The target is a HAD hydrolase-like protein from Bacillales, possibly a single domain of it.

Target sequence: MLQALIFDMDGTLFQTDKILELSLDDTFDHLRSLQLWDTVTPIDKYREIMGVPLPKVWEALLPDHSIEIREQTDAYFLDRIIENIKSGKGSLYPNVKEIFTYIKENNCSIYIASNGLKEYLRAIVTYYALDKWVIE

Starting nanobody, numbered sequentially along the chain: QVKLQQSGGGLVQPGGSLRLSCAASESISFFYYKGWYRQAPGNQRELVATIYRDGDIEYADSVKGRFTISRDNAKNTVYLQMNNLEPGDTAVYYCNLALLNLRLGEYPYWGQGTQVTVSS

Modelled complex:
């Protein structure tokens, strides 16, 4: 009979931290180009607060900037995440496709859960061609 | 802590209209989704309408063409315009807004609920 396995995308199948930090640096390169930031990307501070919602990240990293700048930064960051995935700058963990192939050969369905943006999940599935194994 | 204050609702005749409002204590521009759910007695809470951050709008099939979701970022408020109301629309309506952490998921916030009653 049909069986199903549910996998968590973030931190299990896809190396989410790598893409987030790369995209954070892109975001601060953008802020530097606009003369809204003048030092290194605050990557260590970002790592300390990764458990908070995104707007709270910008409150912590950009406390002296206007809400309008924080809103623009948030949008830019999210766009950079998607674009970096589409450009192949992310990574799956090793052997994900081999495991999926085995599961499908044994008549199991594969579902992927993600606690992120639907666009983020869609970009990963599309770039790595996971849609031939995955129902959702 | 984000707080959501709902207003509107009440008793209306079939074919009537109501507008629900949900005012947030923080900017709504950051929320990944902003929307409305409803729950009738004995039923599960169901999505009515939502606006996603990318601008996509989703409506339940039962309300398409009758309900319109909108937002006013300057007032930090989400609206649900309900036209052509039917007895089947009777429910407690909840606004639901969520912030996002890409590693830990959604941080949902719920309004207190408002009763909408459609009776002849």
């Amino acid at each position: 009979m049909l069986q199903a396995l549910i996998f968590d995308m973030d931190g299990t199948l896809f190396q989410t931290d790598k893409i987030l930090e790369l995209s954070l640096d892109d975001t601060f390169d953008h802020l530097r180009s606009l003369q809204l930031w003048d030092t290194v990307t605050p990557i260590d501070k970002y790592r300390e607060i990764m458990g908070v919602p995104l707007p709270k990240v910008w409150e912590a990293l950009l406390p002296d900037h206007s809400i309008e700048i924080r809103e623009q930064t948030d949008a830019y960051f999210l766009d950079r995440i998607i674009e970096n995935i589409k450009s192949g700058k992310g990574s799956l963990y090793p052997n994900v496709k081999e495991i999926f192939t085995y599961i499908k050969e044994n008549n199991c369905s594969i579902y992927i859960a993600s606690n992120g943006l639907k666009e983020y999940l869609r970009a990963i599935v599309t770039y790595y061609a996971l849609d031939k194994w995955v129902i959702e | 802590q984000v707080k959501l204050q709902q207003s509107g609702g009440g008793l209306v005749q079939p074919g009537g209209s109501l507008r629900l409002s949900c005012a947030a204590s923080e900017s709504i521009s950051f929320f990944y989704y902003k929307g409305w759910y409803r729950q009738a007695p004995g039923n599960q809470r169901e999505l009515v309408a939502t606006i996603y951050r990318d601008g996509d709008i989703e409506y339940a099939d039962s309300v398409k063409g009758r309900f319109t979701i909108s937002r006013d970022n300057a007032k930090n408020t989400v609206y649900l315009q309900m036209n052509n109301l039917e007895p089947g629309d009777t429910a407690v309506y909840y606004c639901n807004l969520a912030l996002l952490n890409l590693r830990l998921g959604e941080y949902p916030y719920w309004g207190q609920g408002t009763q909408v009653t459609v009776s002849s």

All structures and binding effects described here, however plausible, are computed predictions rather than measurements.

The first candidate combines Y32N in CDR1, R53Q in CDR2 and L100N in CDR3, and ranks worse than the starting nanobody. In that parent sequence, Y32 and L100 both lie against target L117, and R53 forms a salt bridge with target D74. The amides give up hydrophobic surface and a charge, and no reliable pose emerges. The loss cannot be assigned to any one substitution.

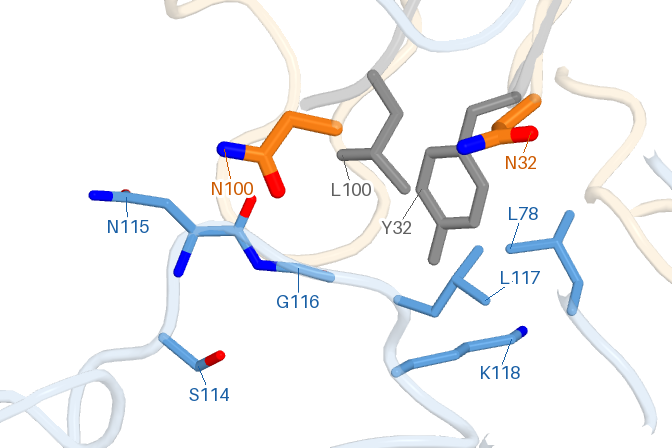
L100N and Y32N, overlaid on the earlier pose near target G116, L117 and K118, with old side chains gray, new ones orange and target residues blue. Here and below, any dashes link polar atoms that lie close in one sampled model; the description keeps to bonds found in a majority of the models.

Y32F, together with L104E and E106F in CDR3, also comes out behind in the prediction. Binder Y32 loses the hydroxyl that can bond to the backbone of target K118, and L104, which rests on target G51, becomes charged. E106 has no steady contact to lose. The new pose is uncertain, and the effects cannot be separated.

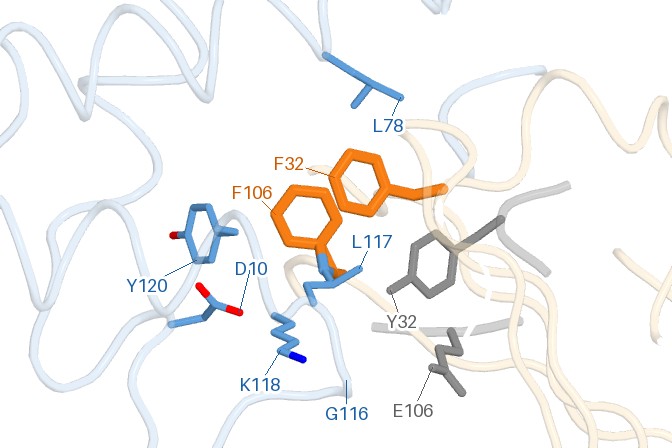
Y32F and E106F, with target G116, L117, K118 and Y120.

With N101L alone, in CDR3, the modelled interface deteriorates. The asparagine hydrogen-bonds to the backbone of target M50 and V52, which a leucine side chain cannot do. The variant has no dependable placement, but this exposed stretch of backbone plausibly prefers a polar partner.

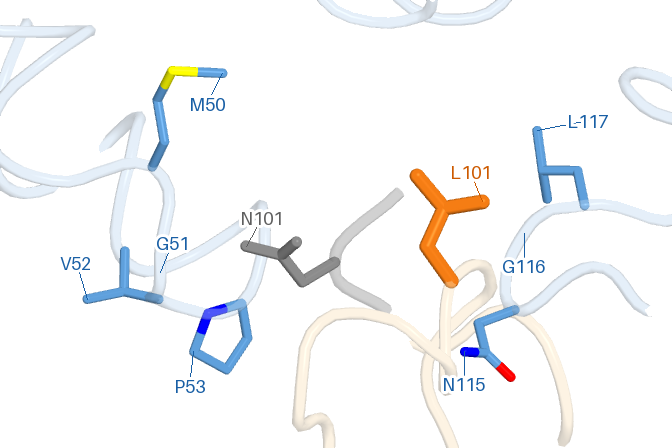
N101L, overlaid on the earlier pose beside target M50, G51 and V52.

F30S, in CDR1, ranks worse. The binder's ring spreads across a helical patch of target P55, I67, R70, E71 and D74. Serine is probably too small to cover it, and the model no longer settles on a pose.

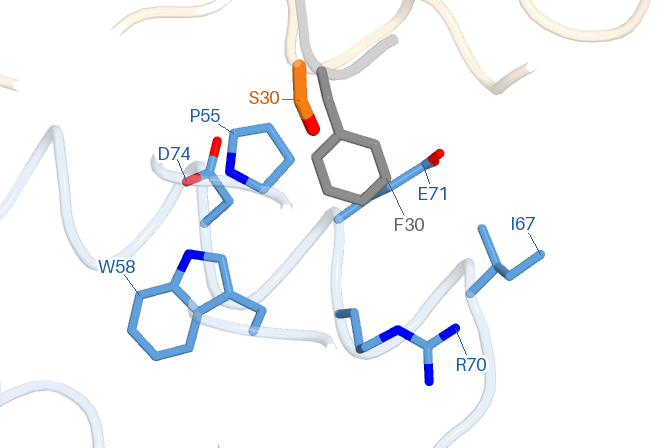
F30S, with target P55, I67, R70, E71 and D74.

L102S, in CDR3, comes out far ahead in the prediction and becomes the parent sequence. The leucine touches only target L20. The serine nestles against target Y46 and M50 and hydrogen-bonds to the backbone of target G51, while its own backbone bonds to target Y46 and V52. Nearby, binder L104 gains contact with target L20 and I81, and binder L100 with target L78. A small polar residue seems to let the loop reseat, outweighing losses that include binder N101's bond to target M50 and binder E26's salt bridge with target K56.

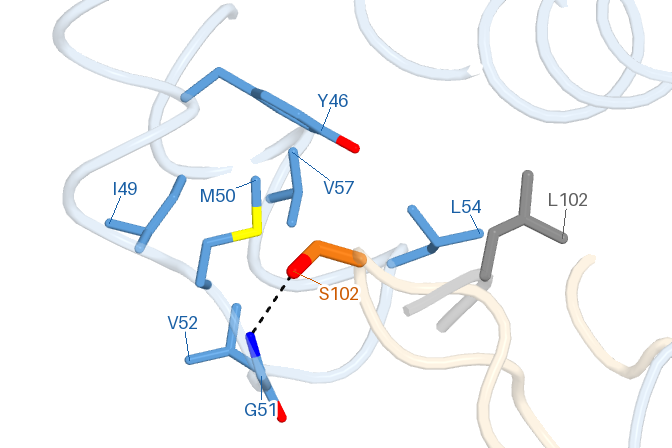
L102S, with the old binder overlaid on the new pose near target Y46, M50, G51 and V52.

The modelled interface improves with Y32L, which is carried forward. In the current parent sequence, the tyrosine lies on target L117 and hydrogen-bonds to the backbone of target G116. Leucine gives up the bond but fits against both residues. Binder D56 gains a salt bridge with target K118, R53 bonds to the backbone of target A75, and L100 reaches target N115. A more compact hydrophobic side chain may let its neighbours settle closer.

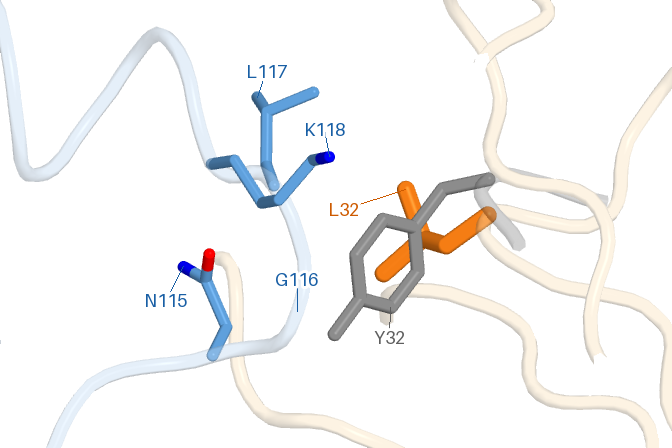
Y32L, with target N115, G116, L117 and K118.

The next candidate, L104M, ranks far worse. Binder L104 now sits among target T16, L20, I81 and Y120, with its backbone bonded to target N115. Methionine is also hydrophobic, yet yields no trustworthy pose, suggesting that this pocket depends on leucine's branched shape.

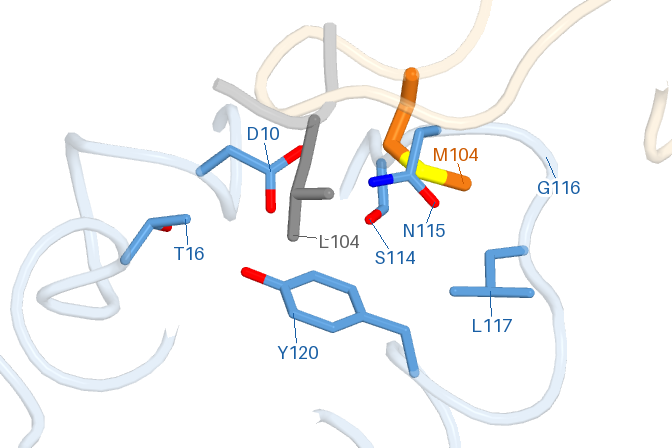
L104M, overlaid on the earlier pose near target T16, N115 and Y120.

F30Y falls far behind in the prediction. It adds only a hydroxyl to the ring lying between target P55, I67 and R70. That group may lack room or a hydrogen-bond partner, though the pose is too uncertain to tell.

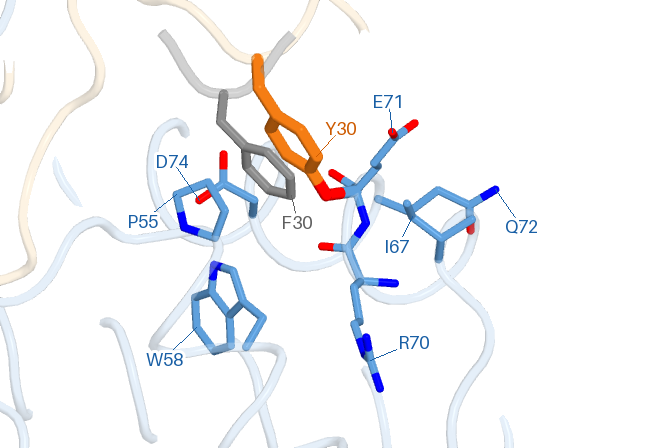
F30Y, with target P55, W58, I67 and R70.

With L100W, the modelled interface deteriorates sharply. The leucine contacts target L54, N115 and L117 and pairs with L54 backbone to backbone. Tryptophan keeps all this and extends to target L20 and L78. However, binder L104 loses target I81 and its bond to target N115, and binder E106 loses its bond to the backbone of target G116. The larger ring apparently gains its contacts by displacing the rest of CDR3.

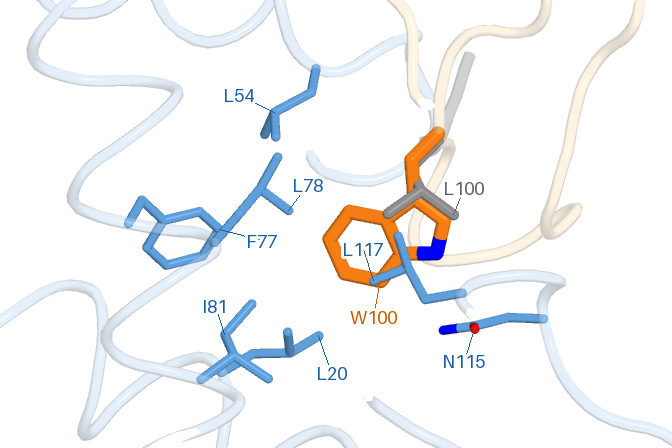
L100W, with target L20, L54, L78, N115 and L117.

A candidate combining L32I, R53K and, in CDR3, Y107I ranks better and becomes the parent sequence. I32 keeps leucine's contacts with target G116 and L117, and the neighbouring binder Y33 now touches G116 too. K53 stays against target L78 but forms a salt bridge with target D74, replacing arginine's bridge with target D79 and its bond to target A75. I107 still covers target P53, without tyrosine's bond to the backbone of target G51. Each keeps a hydrophobic contact or a charge pair, but none can be credited individually.

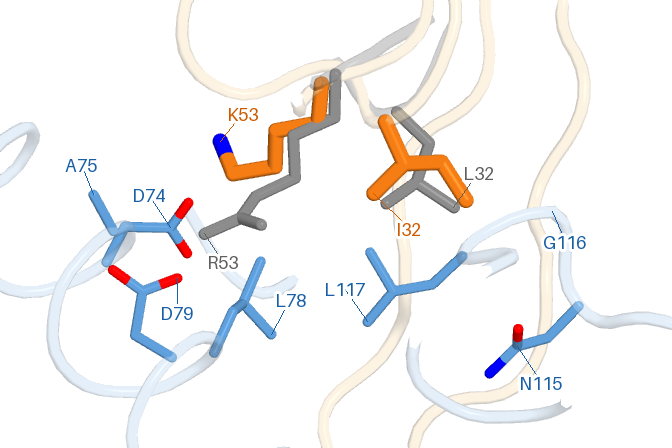
R53K and L32I, with target D74, L78, D79, G116 and L117.

R103Q, in CDR3, comes out well behind in the prediction. The arginine forms a salt bridge with target D17 and leans on target M50. Glutamine is shorter and neutral, and the complex no longer has a well-defined pose, so the charge pair probably helps anchor the loop.

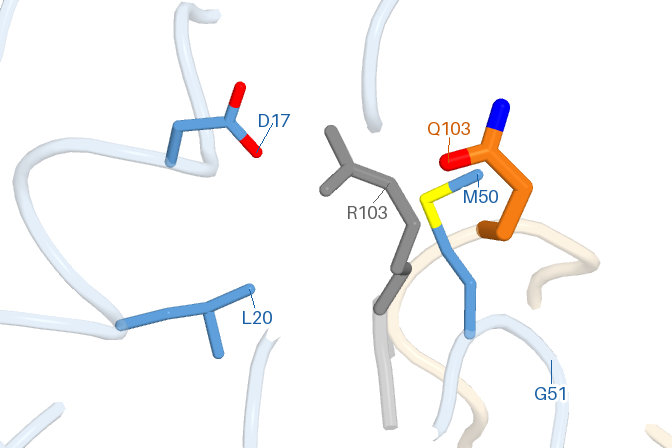
R103Q, overlaid on the earlier pose near target D17 and M50.

The modelled interface deteriorates with F30L. Leucine retains target P55, E71 and D74 but does not reach I67 or R70, and binder S102 loses a bond to the backbone of target I49. Taken with the serine and tyrosine results, this suggests that the patch needs a full ring without a polar tip.

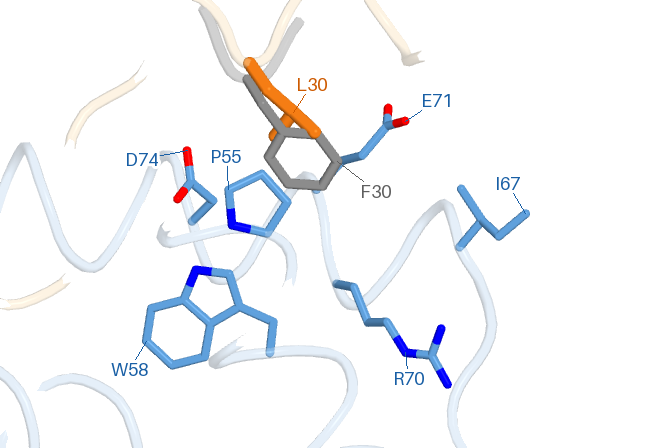
F30L, with target P55, I67, R70, E71 and D74.

L104R ranks much worse. Where leucine fills the pocket of target T16, L20, I81 and Y120, arginine only grazes target N115. Binder L100 also loses N115, and the contacts of binder N101 and S102 rearrange. A long, charged side chain seems unable to occupy this largely nonpolar site.

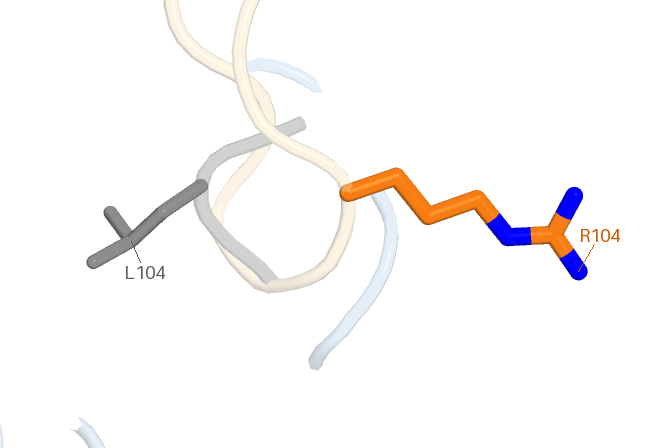
L104R, with the old binder overlaid on the new pose and no target residue close enough to be drawn.

Y109F, at the end of CDR3, lands far behind in the prediction. The tyrosine only brushes target P53, yet removing its hydroxyl leaves no reliable pose. The interface contacts do not explain this.

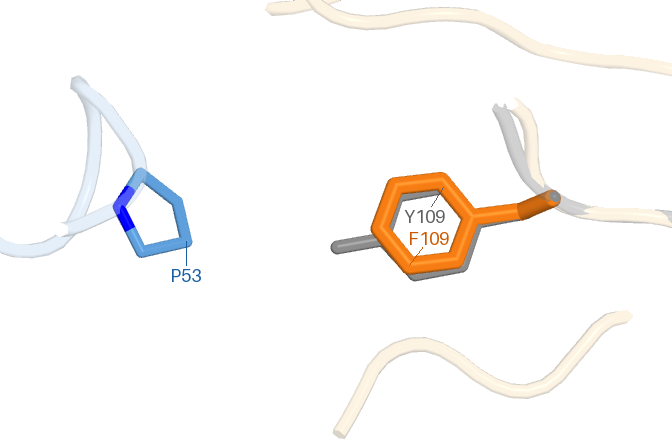
Y109F, overlaid on the earlier pose near target P53.

With S102L, which restores the original residue, the modelled interface deteriorates greatly. Leucine finds hydrophobic partners in target L20, Y46, L54 and F77, but forfeits the serine's hydrogen bonds with target Y46, I49, G51 and V52. Binder L104 also loses target T16. This agrees with L102S: polar bonding appears to be worth more here than added bulk.

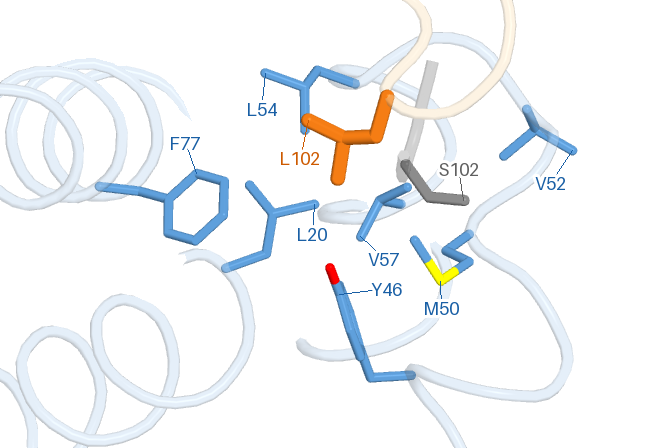
S102L, with target L20, Y46, V52, L54 and F77.

The best design overall is the candidate that introduces L32I, R53K and Y107I. Relative to the start it carries Y32I, R53K, L102S and Y107I, and it ranks far better, with a confidently predicted interface.

Final sequence: QVKLQQSGGGLVQPGGSLRLSCAASESISFFIYKGWYRQAPGNQRELVATIYKDGDIEYADSVKGRFTISRDNAKNTVYLQMNNLEPGDTAVYYCNLALLNSRLGEIPYWGQGTQVTVSS

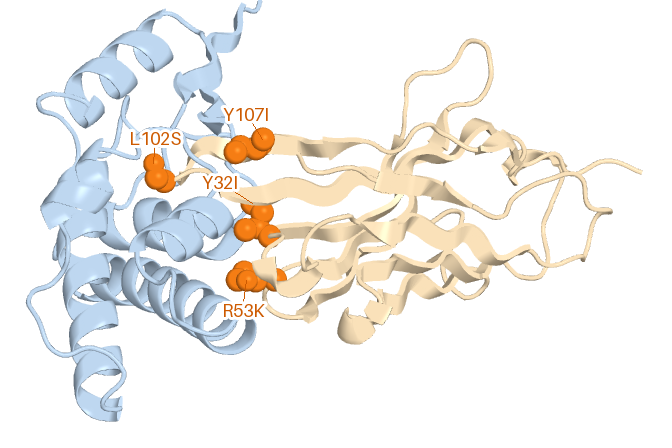
The whole final complex, with the target pale blue, the binder pale orange and side chains that differ from the start as orange spheres.

The predictions favor a binder whose CDR3 fits closely between the target's loops and helices. Binder position 102 does best with a small polar serine bonding to the target loop from I49 to V52, with a polar N101 beside it. Position 103 favors a positive charge facing target D17. Leucine is preferred at 100, against target L54 and L117, and at 104, in the pocket of target T16, L20, I81 and Y120. In CDR1, the models favor phenylalanine at 30 over target P55, I67 and R70, and a branched aliphatic residue at 32 against target G116 and L117. Binder K53 and D56 pair with target D74 and K118, and binder I107 covers target P53, although their separate contributions are untested.

The predictions disfavor leucine at binder positions 101 and 102, extra bulk at 100, a neutral amide at 103, methionine or arginine at 104, a smaller or hydroxylated side chain at 30, and loss of the hydroxyl at 109. On this target, a side chain that touches more surface can still rank worse when hydrogen bonds along CDR3 are lost with it.